Researcher: What surface does the binder cover on the target, the Fe-S assembly protein IscX from Chloroflexota?

Target: MALMAVEERLNWDDTFGIVQCLKRSHPSVNFESLSLGTLCEWILALAEFDDDPSIVNDDILLQIFNTWYEEVNP

Starting binder, a 94-residue minibinder: DDAIDKARRLVRLIRVLINMLKELNARKGDLKSEEEVRRTREAKELAIRFIREHKTRLQEALDEIEDEDDDEEREELKEQFEEAKKEAEELESQ

This is the structural model for those sequences.
Amino acid sequence: MALMAVEERLNWDDTFGIVQCLKRSHPSVNFESLSLGTLCEWILALAEFDDDPSIVNDDILLQIFNTWYEEVNP
Amino acid sequence: DDAIDKARRLVRLIRVLINMLKELNARKGDLKSEEEVRRTREAKELAIRFIREHKTRLQEALDEIEDEDDDEEREELKEQFEEAKKEAEELESQ
């Protein structure tokens, strides 16, 4: 197992950075089955993510969801 | 066939967004602050905008299918689109 050196620290404000990490960790995502709750779990599991989980809200998650979809389906 | 695949994905995405809008509408629960109420409204408005944008993309994809001969699948996707439009309009009025 490679040592995890977290070179970037992502916060909830970093929509684009979070999406890039999600594209790498979940390259076969099925958007039709993805809930906001599952999306939140995936973001919190990112090694690069380092922000207060209690800040999250549905507006933040929905923005990340749609940005991710548009990046994969331009 | 690319247009059909795109239309299928868009119908599914719109359904996901509609389900998210339903969840936001159901969250009357412990919204204990004006901030939480405001954020929920903003998320609902954003979901509605995304649904409208993808409805436009779906209509374009469906128009491409009409130039091809897969009538059964095209009709199924059109029915699903009309269902989604009705459901979204209903939720927007809440």

Modeller: It covers a largely helical face, where the target's hydrophobic L36, L62, F65 and Y69 are bordered by acidic E32, D58, D59 and E70. The binder meets it with helices 1 and 2. Every structure and binding effect here is computed, not measured.

Researcher: The binder's A43, in helix 2, rests against the target's D58 and D59. Tell me whether A43K affects binding.

Modeller: It seems to: predicted binding weakens, and the variant has no reliable pose. Lysine might complement those acids, but perhaps there is too little room. The starting design remains the running best.

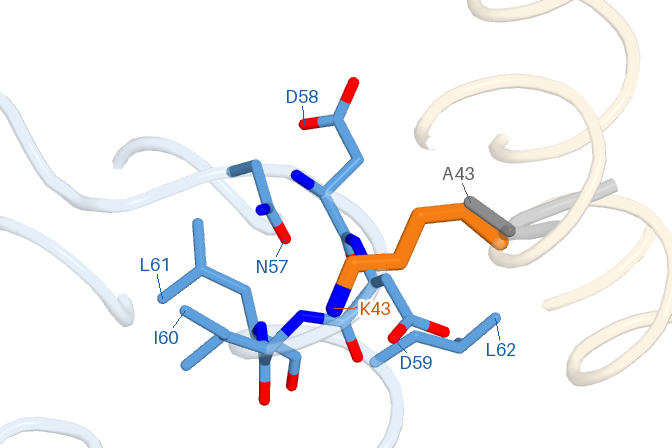
A43K, laid onto the starting pose near target D58 and D59, with the old side chain gray, the new one orange and target residues blue. Dashes in these pictures mark polar contacts in a single prediction; a bond that most other predictions lack is treated as absent in the text.

Researcher: The binder's V16, in helix 1, touches the target's E32 and F65. Does V16I bring about stronger binding?

Modeller: Yes, stronger binding is predicted, and this becomes the running best. Isoleucine also reaches the target's F31 and Y69, so its extra carbon probably fills a gap among the aromatic rings.

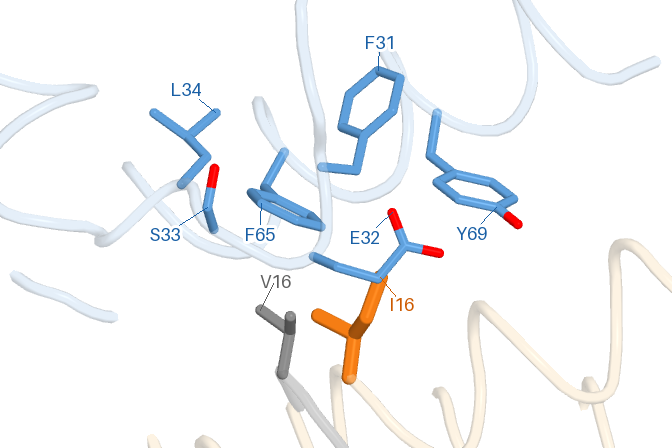
V16I beside target F31, E32, F65 and Y69.

Researcher: In binder helix 1, R9 touches the target's N73 and hydrogen-bonds with Y69 and P74, while M20 lies against L36 and F65. Can you tell me whether R9N/M20F damages the interface?

Modeller: No, predicted binding benefits greatly, and both mutations carry forward. N9 loses the bond to P74, while F20 adds contact with L62. A rigid ring plausibly fills this hydrophobic patch better, though the pair's effects can't be separated.

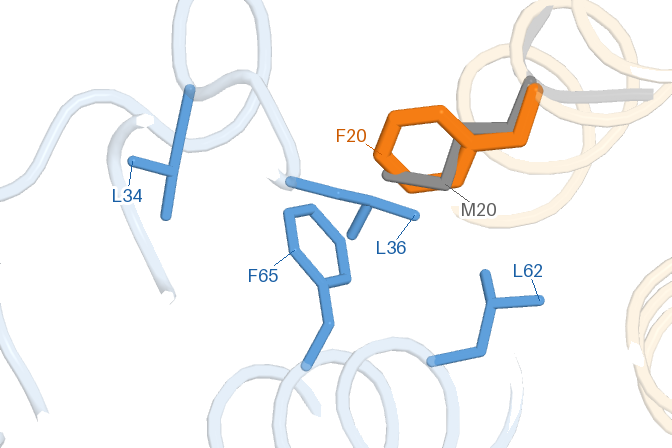
M20F beside target L34, L36, L62 and F65.

Researcher: The binder's L13, in helix 1, leans on the target's Y69. Pick the word for L13W's binding: stronger or weaker?

Modeller: Much weaker in the prediction, so L13 stays. Tryptophan adds contact with the target's F65 and hydrogen-bonds to N66, but the binder's H54 switches its bond from N66 to E70. The bulky ring may disturb its neighbours.

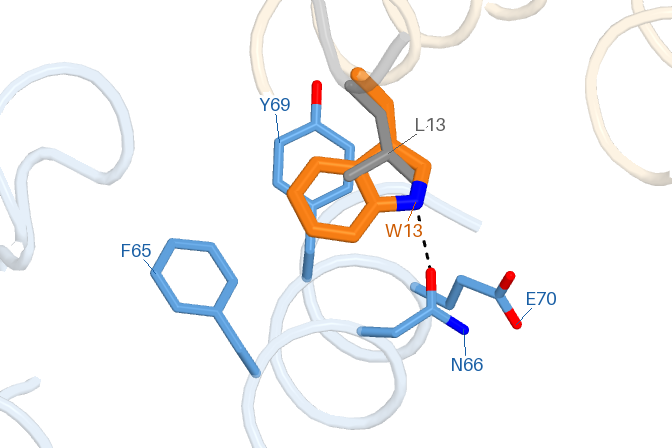
L13W beside target F65, N66, Y69 and E70.

Researcher: The binder's F20 contacts the target's L36, L62 and F65, and R57, in helix 2, forms a salt bridge with E70. Tell me whether F20W/R57L affects binding.

Modeller: It seems to: predicted binding weakens sharply, and neither mutation is kept. W20 retains the same partners, L57 makes no lasting contact, and the binder's H54 again leaves N66 for E70. The lost bridge, an oversized ring or both could be responsible.

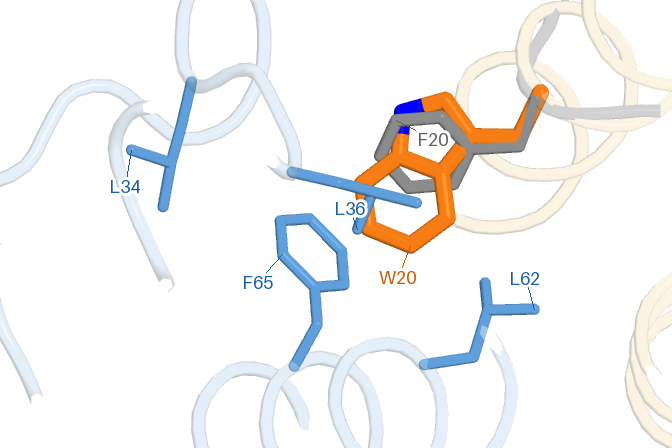
F20W beside target L34, L36, L62 and F65.

Researcher: The binder's I16 sits against the target's F31, E32 and F65. Does I16V strengthen binding over the running best?

Modeller: No, predicted binding falls steeply. Valine loses F31, which suggests that isoleucine's extra reach matters.

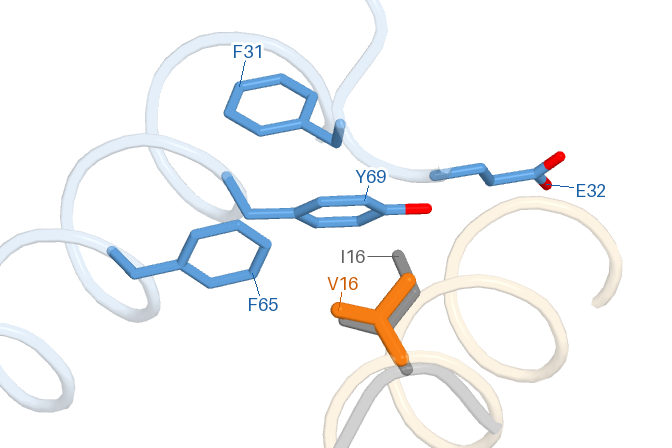
I16V beside target F31, E32, F65 and Y69.

Researcher: From that same isoleucine, does I16F damage the interface?

Modeller: Yes, predicted binding suffers badly, so I16 stays. Phenylalanine trades the target's F31 and E32 for L36, and the binder's F20 loses F65. The ring probably fits poorly and crowds F20.

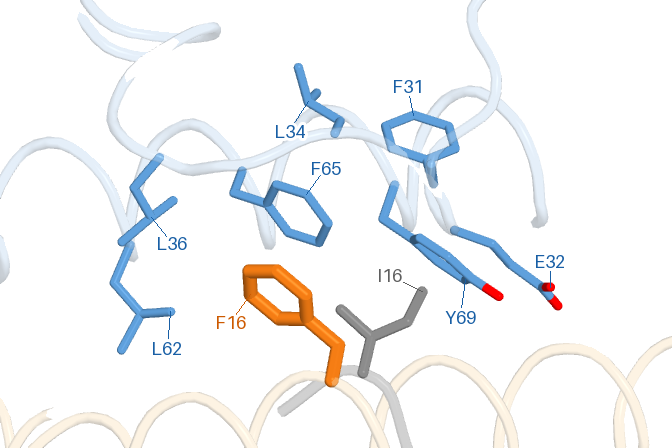
I16F among target F31, E32, L36, F65 and Y69.

Researcher: The binder's L17, in helix 1, only grazes the target's L62 and N66, while F20 covers L36, L62 and F65. Is L17M/F20H stronger or weaker?

Modeller: Far weaker, as modelled, and both are dropped. M17 settles against N66, but H20 loses F65. A smaller, more polar ring probably suits this hydrophobic patch less well, although the methionine may contribute.

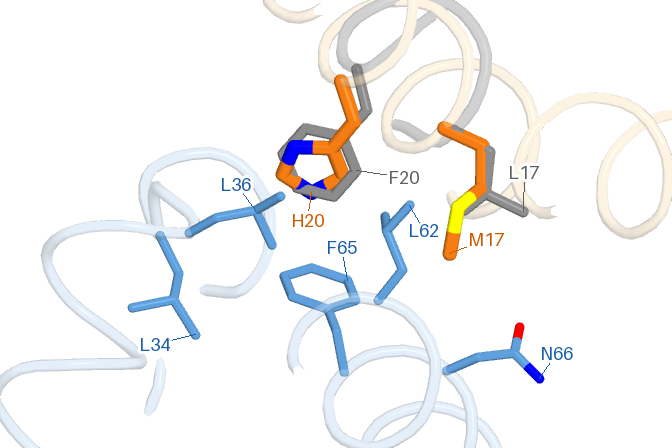
L17M/F20H beside target L36, L62, F65 and N66.

Researcher: The binder's K6, in helix 1, just brushes the target's P74. Tell me whether K6H affects binding.

Modeller: It doesn't appear to in the prediction, and K6 stays. Histidine is equally peripheral, and a new hydrogen bond from the binder's N9 to the P74 backbone brings no evident benefit.

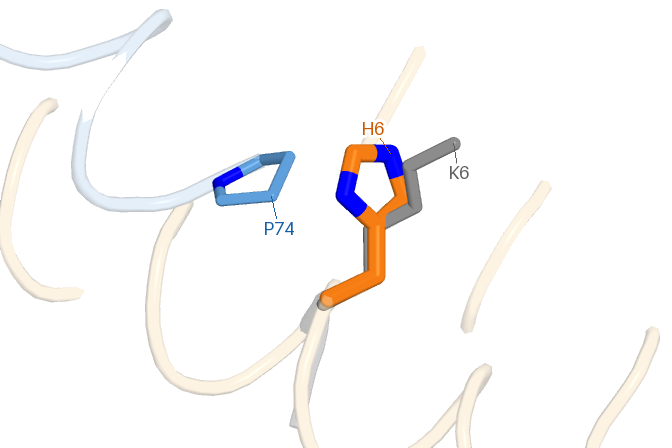
K6H near target P74.

Researcher: The binder's L24, in helix 1, now scarcely reaches the target's D58. Does L24F give stronger binding?

Modeller: Yes, stronger binding is expected, making this the running best. The ring lies against both L36 and D58, probably extending the hydrophobic cover that F20 provides one helical turn away.

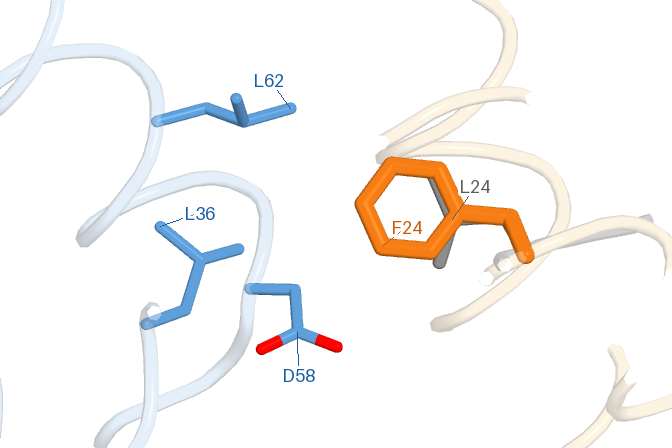
L24F beside target L36, D58 and L62.

Researcher: Would R57K, at the binder's salt bridge with the target's E70, damage the interface?

Modeller: No, predicted binding holds, and R57 stays. Lysine makes the same bridge, so either positive side chain seems adequate.

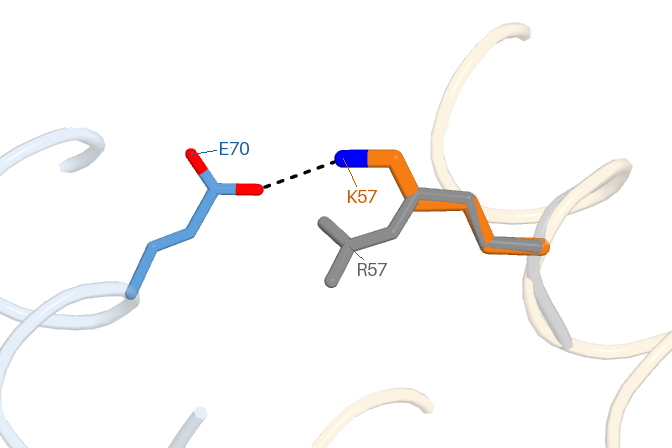
R57K near target E70.

Researcher: The binder's F24 touches the target's L36 and D58, and F50, in helix 2, touches L62, Q63 and N66. Is F24E/F50L stronger or weaker?

Modeller: Weaker, by prediction, so both phenylalanines remain. E24 gives up L36 and puts a negative charge near D58, while L50 loses Q63. Repulsion and reduced packing are both plausible causes.

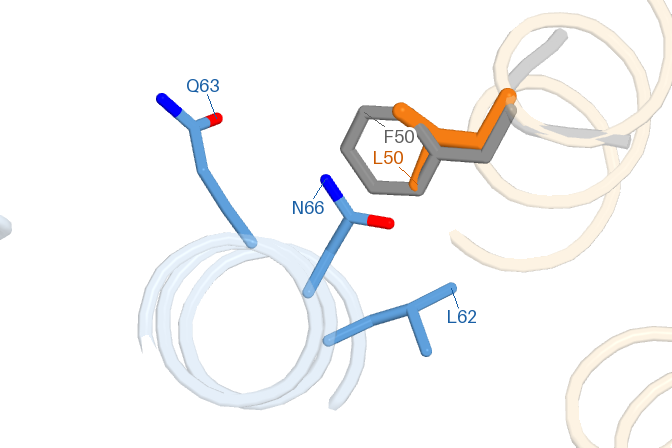
F50L beside target L62, Q63 and N66.

Researcher: Next to F24 and its contacts with L36 and D58, the binder's R27 forms a salt bridge with D58. Tell me whether F24I/R27Y affects binding.

Modeller: It seems to: modelled binding weakens, and neither is kept. I24 loses L36 and only skims D58 and L62, while Y27 replaces the bridge with a hydrogen bond. Shorter reach or lost charge could explain it.

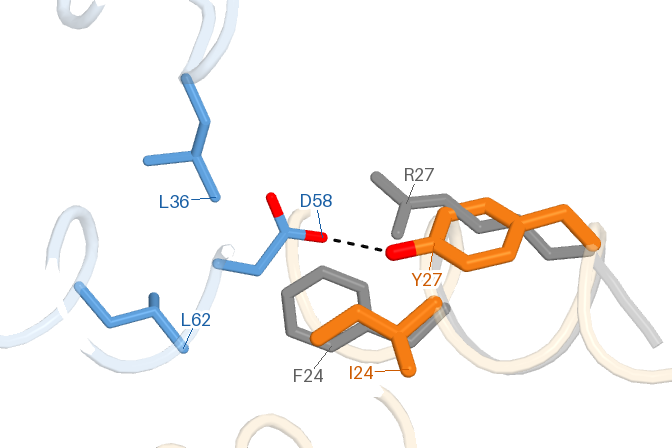
F24I/R27Y beside target L36, D58 and L62.

Researcher: The binder's R39, in helix 2, rests on the target's loop residue N57. Does R39A bring stronger binding?

Modeller: No, predicted binding roughly matches the running best, which keeps R39. Alanine hardly reaches N57, so that contact probably contributes little.

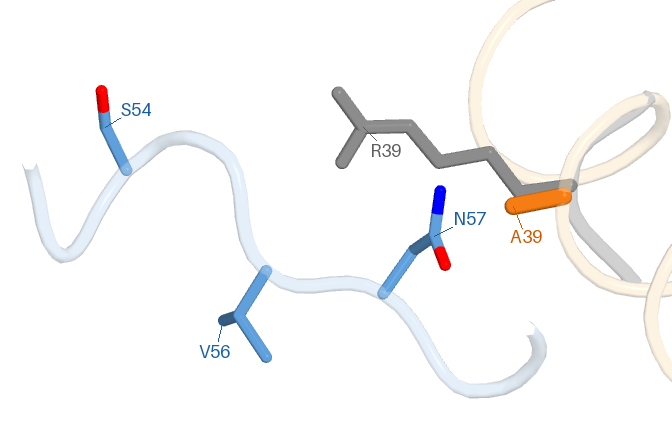
R39A near target S54, V56 and N57.

Researcher: The binder's I16 contacts the target's F31, E32, F65 and Y69, while E42, in helix 2, only grazes D59. Does I16T/E42K damage the interface?

Modeller: Yes, predicted binding suffers, and both are dropped. K42 forms a salt bridge with D59, but T16 retains only F65. Given the valine result, lost packing at 16 is the likelier cause, though E42K has no variant of its own.

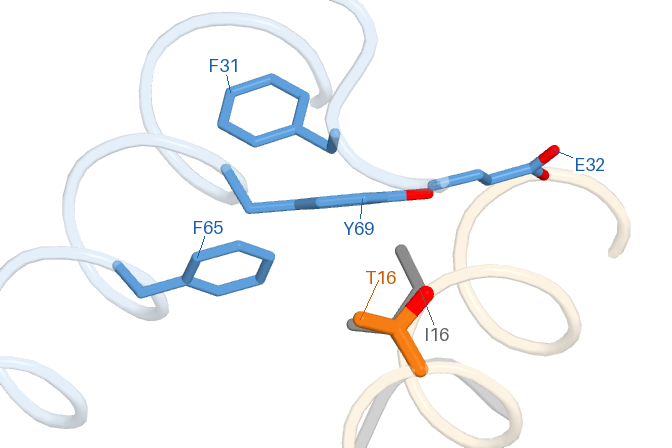
I16T beside target F31, E32, F65 and Y69.

Researcher: The binder's L13 still leans on the target's Y69. Is L13A stronger or weaker?

Modeller: Neither; predicted binding is about equal, and L13 stays. Alanine still touches Y69, and the binder's R12 gains contacts with E32 and N73. This position apparently tolerates less bulk more readily than tryptophan's excess.

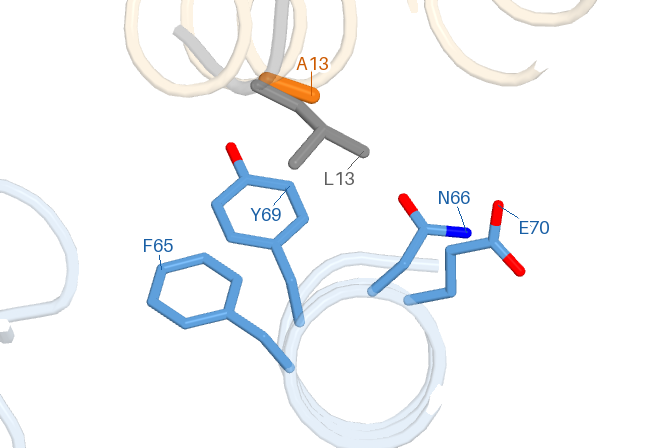
L13A beside target F65, N66, Y69 and E70.

Researcher: Which design is best overall, and what does this target want?

Modeller: The best carries R9N/V16I/M20F/L24F. Its interface is confidently modelled, and its predicted binding is far stronger than that of the starting design.

Final binder: DDAIDKARNLVRLIRILINFLKEFNARKGDLKSEEEVRRTREAKELAIRFIREHKTRLQEALDEIEDEDDDEEREELKEQFEEAKKEAEELESQ

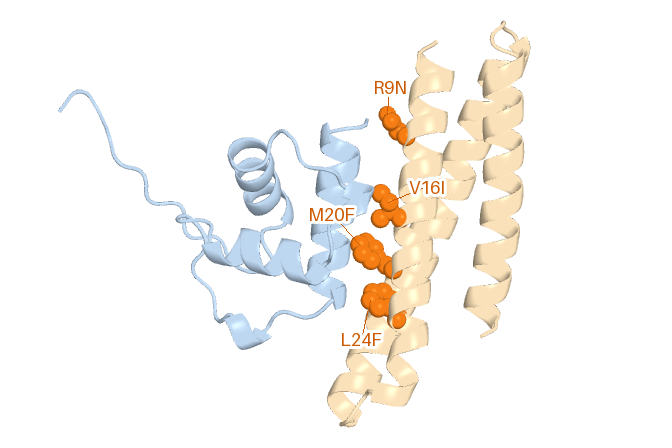
The final complex, with the target pale blue, the binder pale orange and side chains that differ from the start as orange spheres.

Modeller: The predictions favor a well-fitted hydrophobic stripe on binder helix 1. Position 16 prefers isoleucine against the target's F31, F65 and Y69, with valine apparently too short and phenylalanine too large. Phenylalanine at 24 covers L36 and D58. Phenylalanine at 20 covers L36, L62 and F65, although every substitution there comes paired with another mutation.

Around that stripe, the favored design keeps the binder's F50 against L62, Q63 and N66, and H54 hydrogen-bonded to N66. Positive side chains at 12, 27 and 57 pair with the target's E32, D58 and E70, and lysine serves as well as arginine at 57. Binder positions 6 and 39 look tolerant.

The predictions argue against tryptophan at 13 and lysine at 43 and, less directly, against polar residues at 16 or 20 and an acid at 24. On this surface, fit appears to matter more than simply adding bulk or positive charge.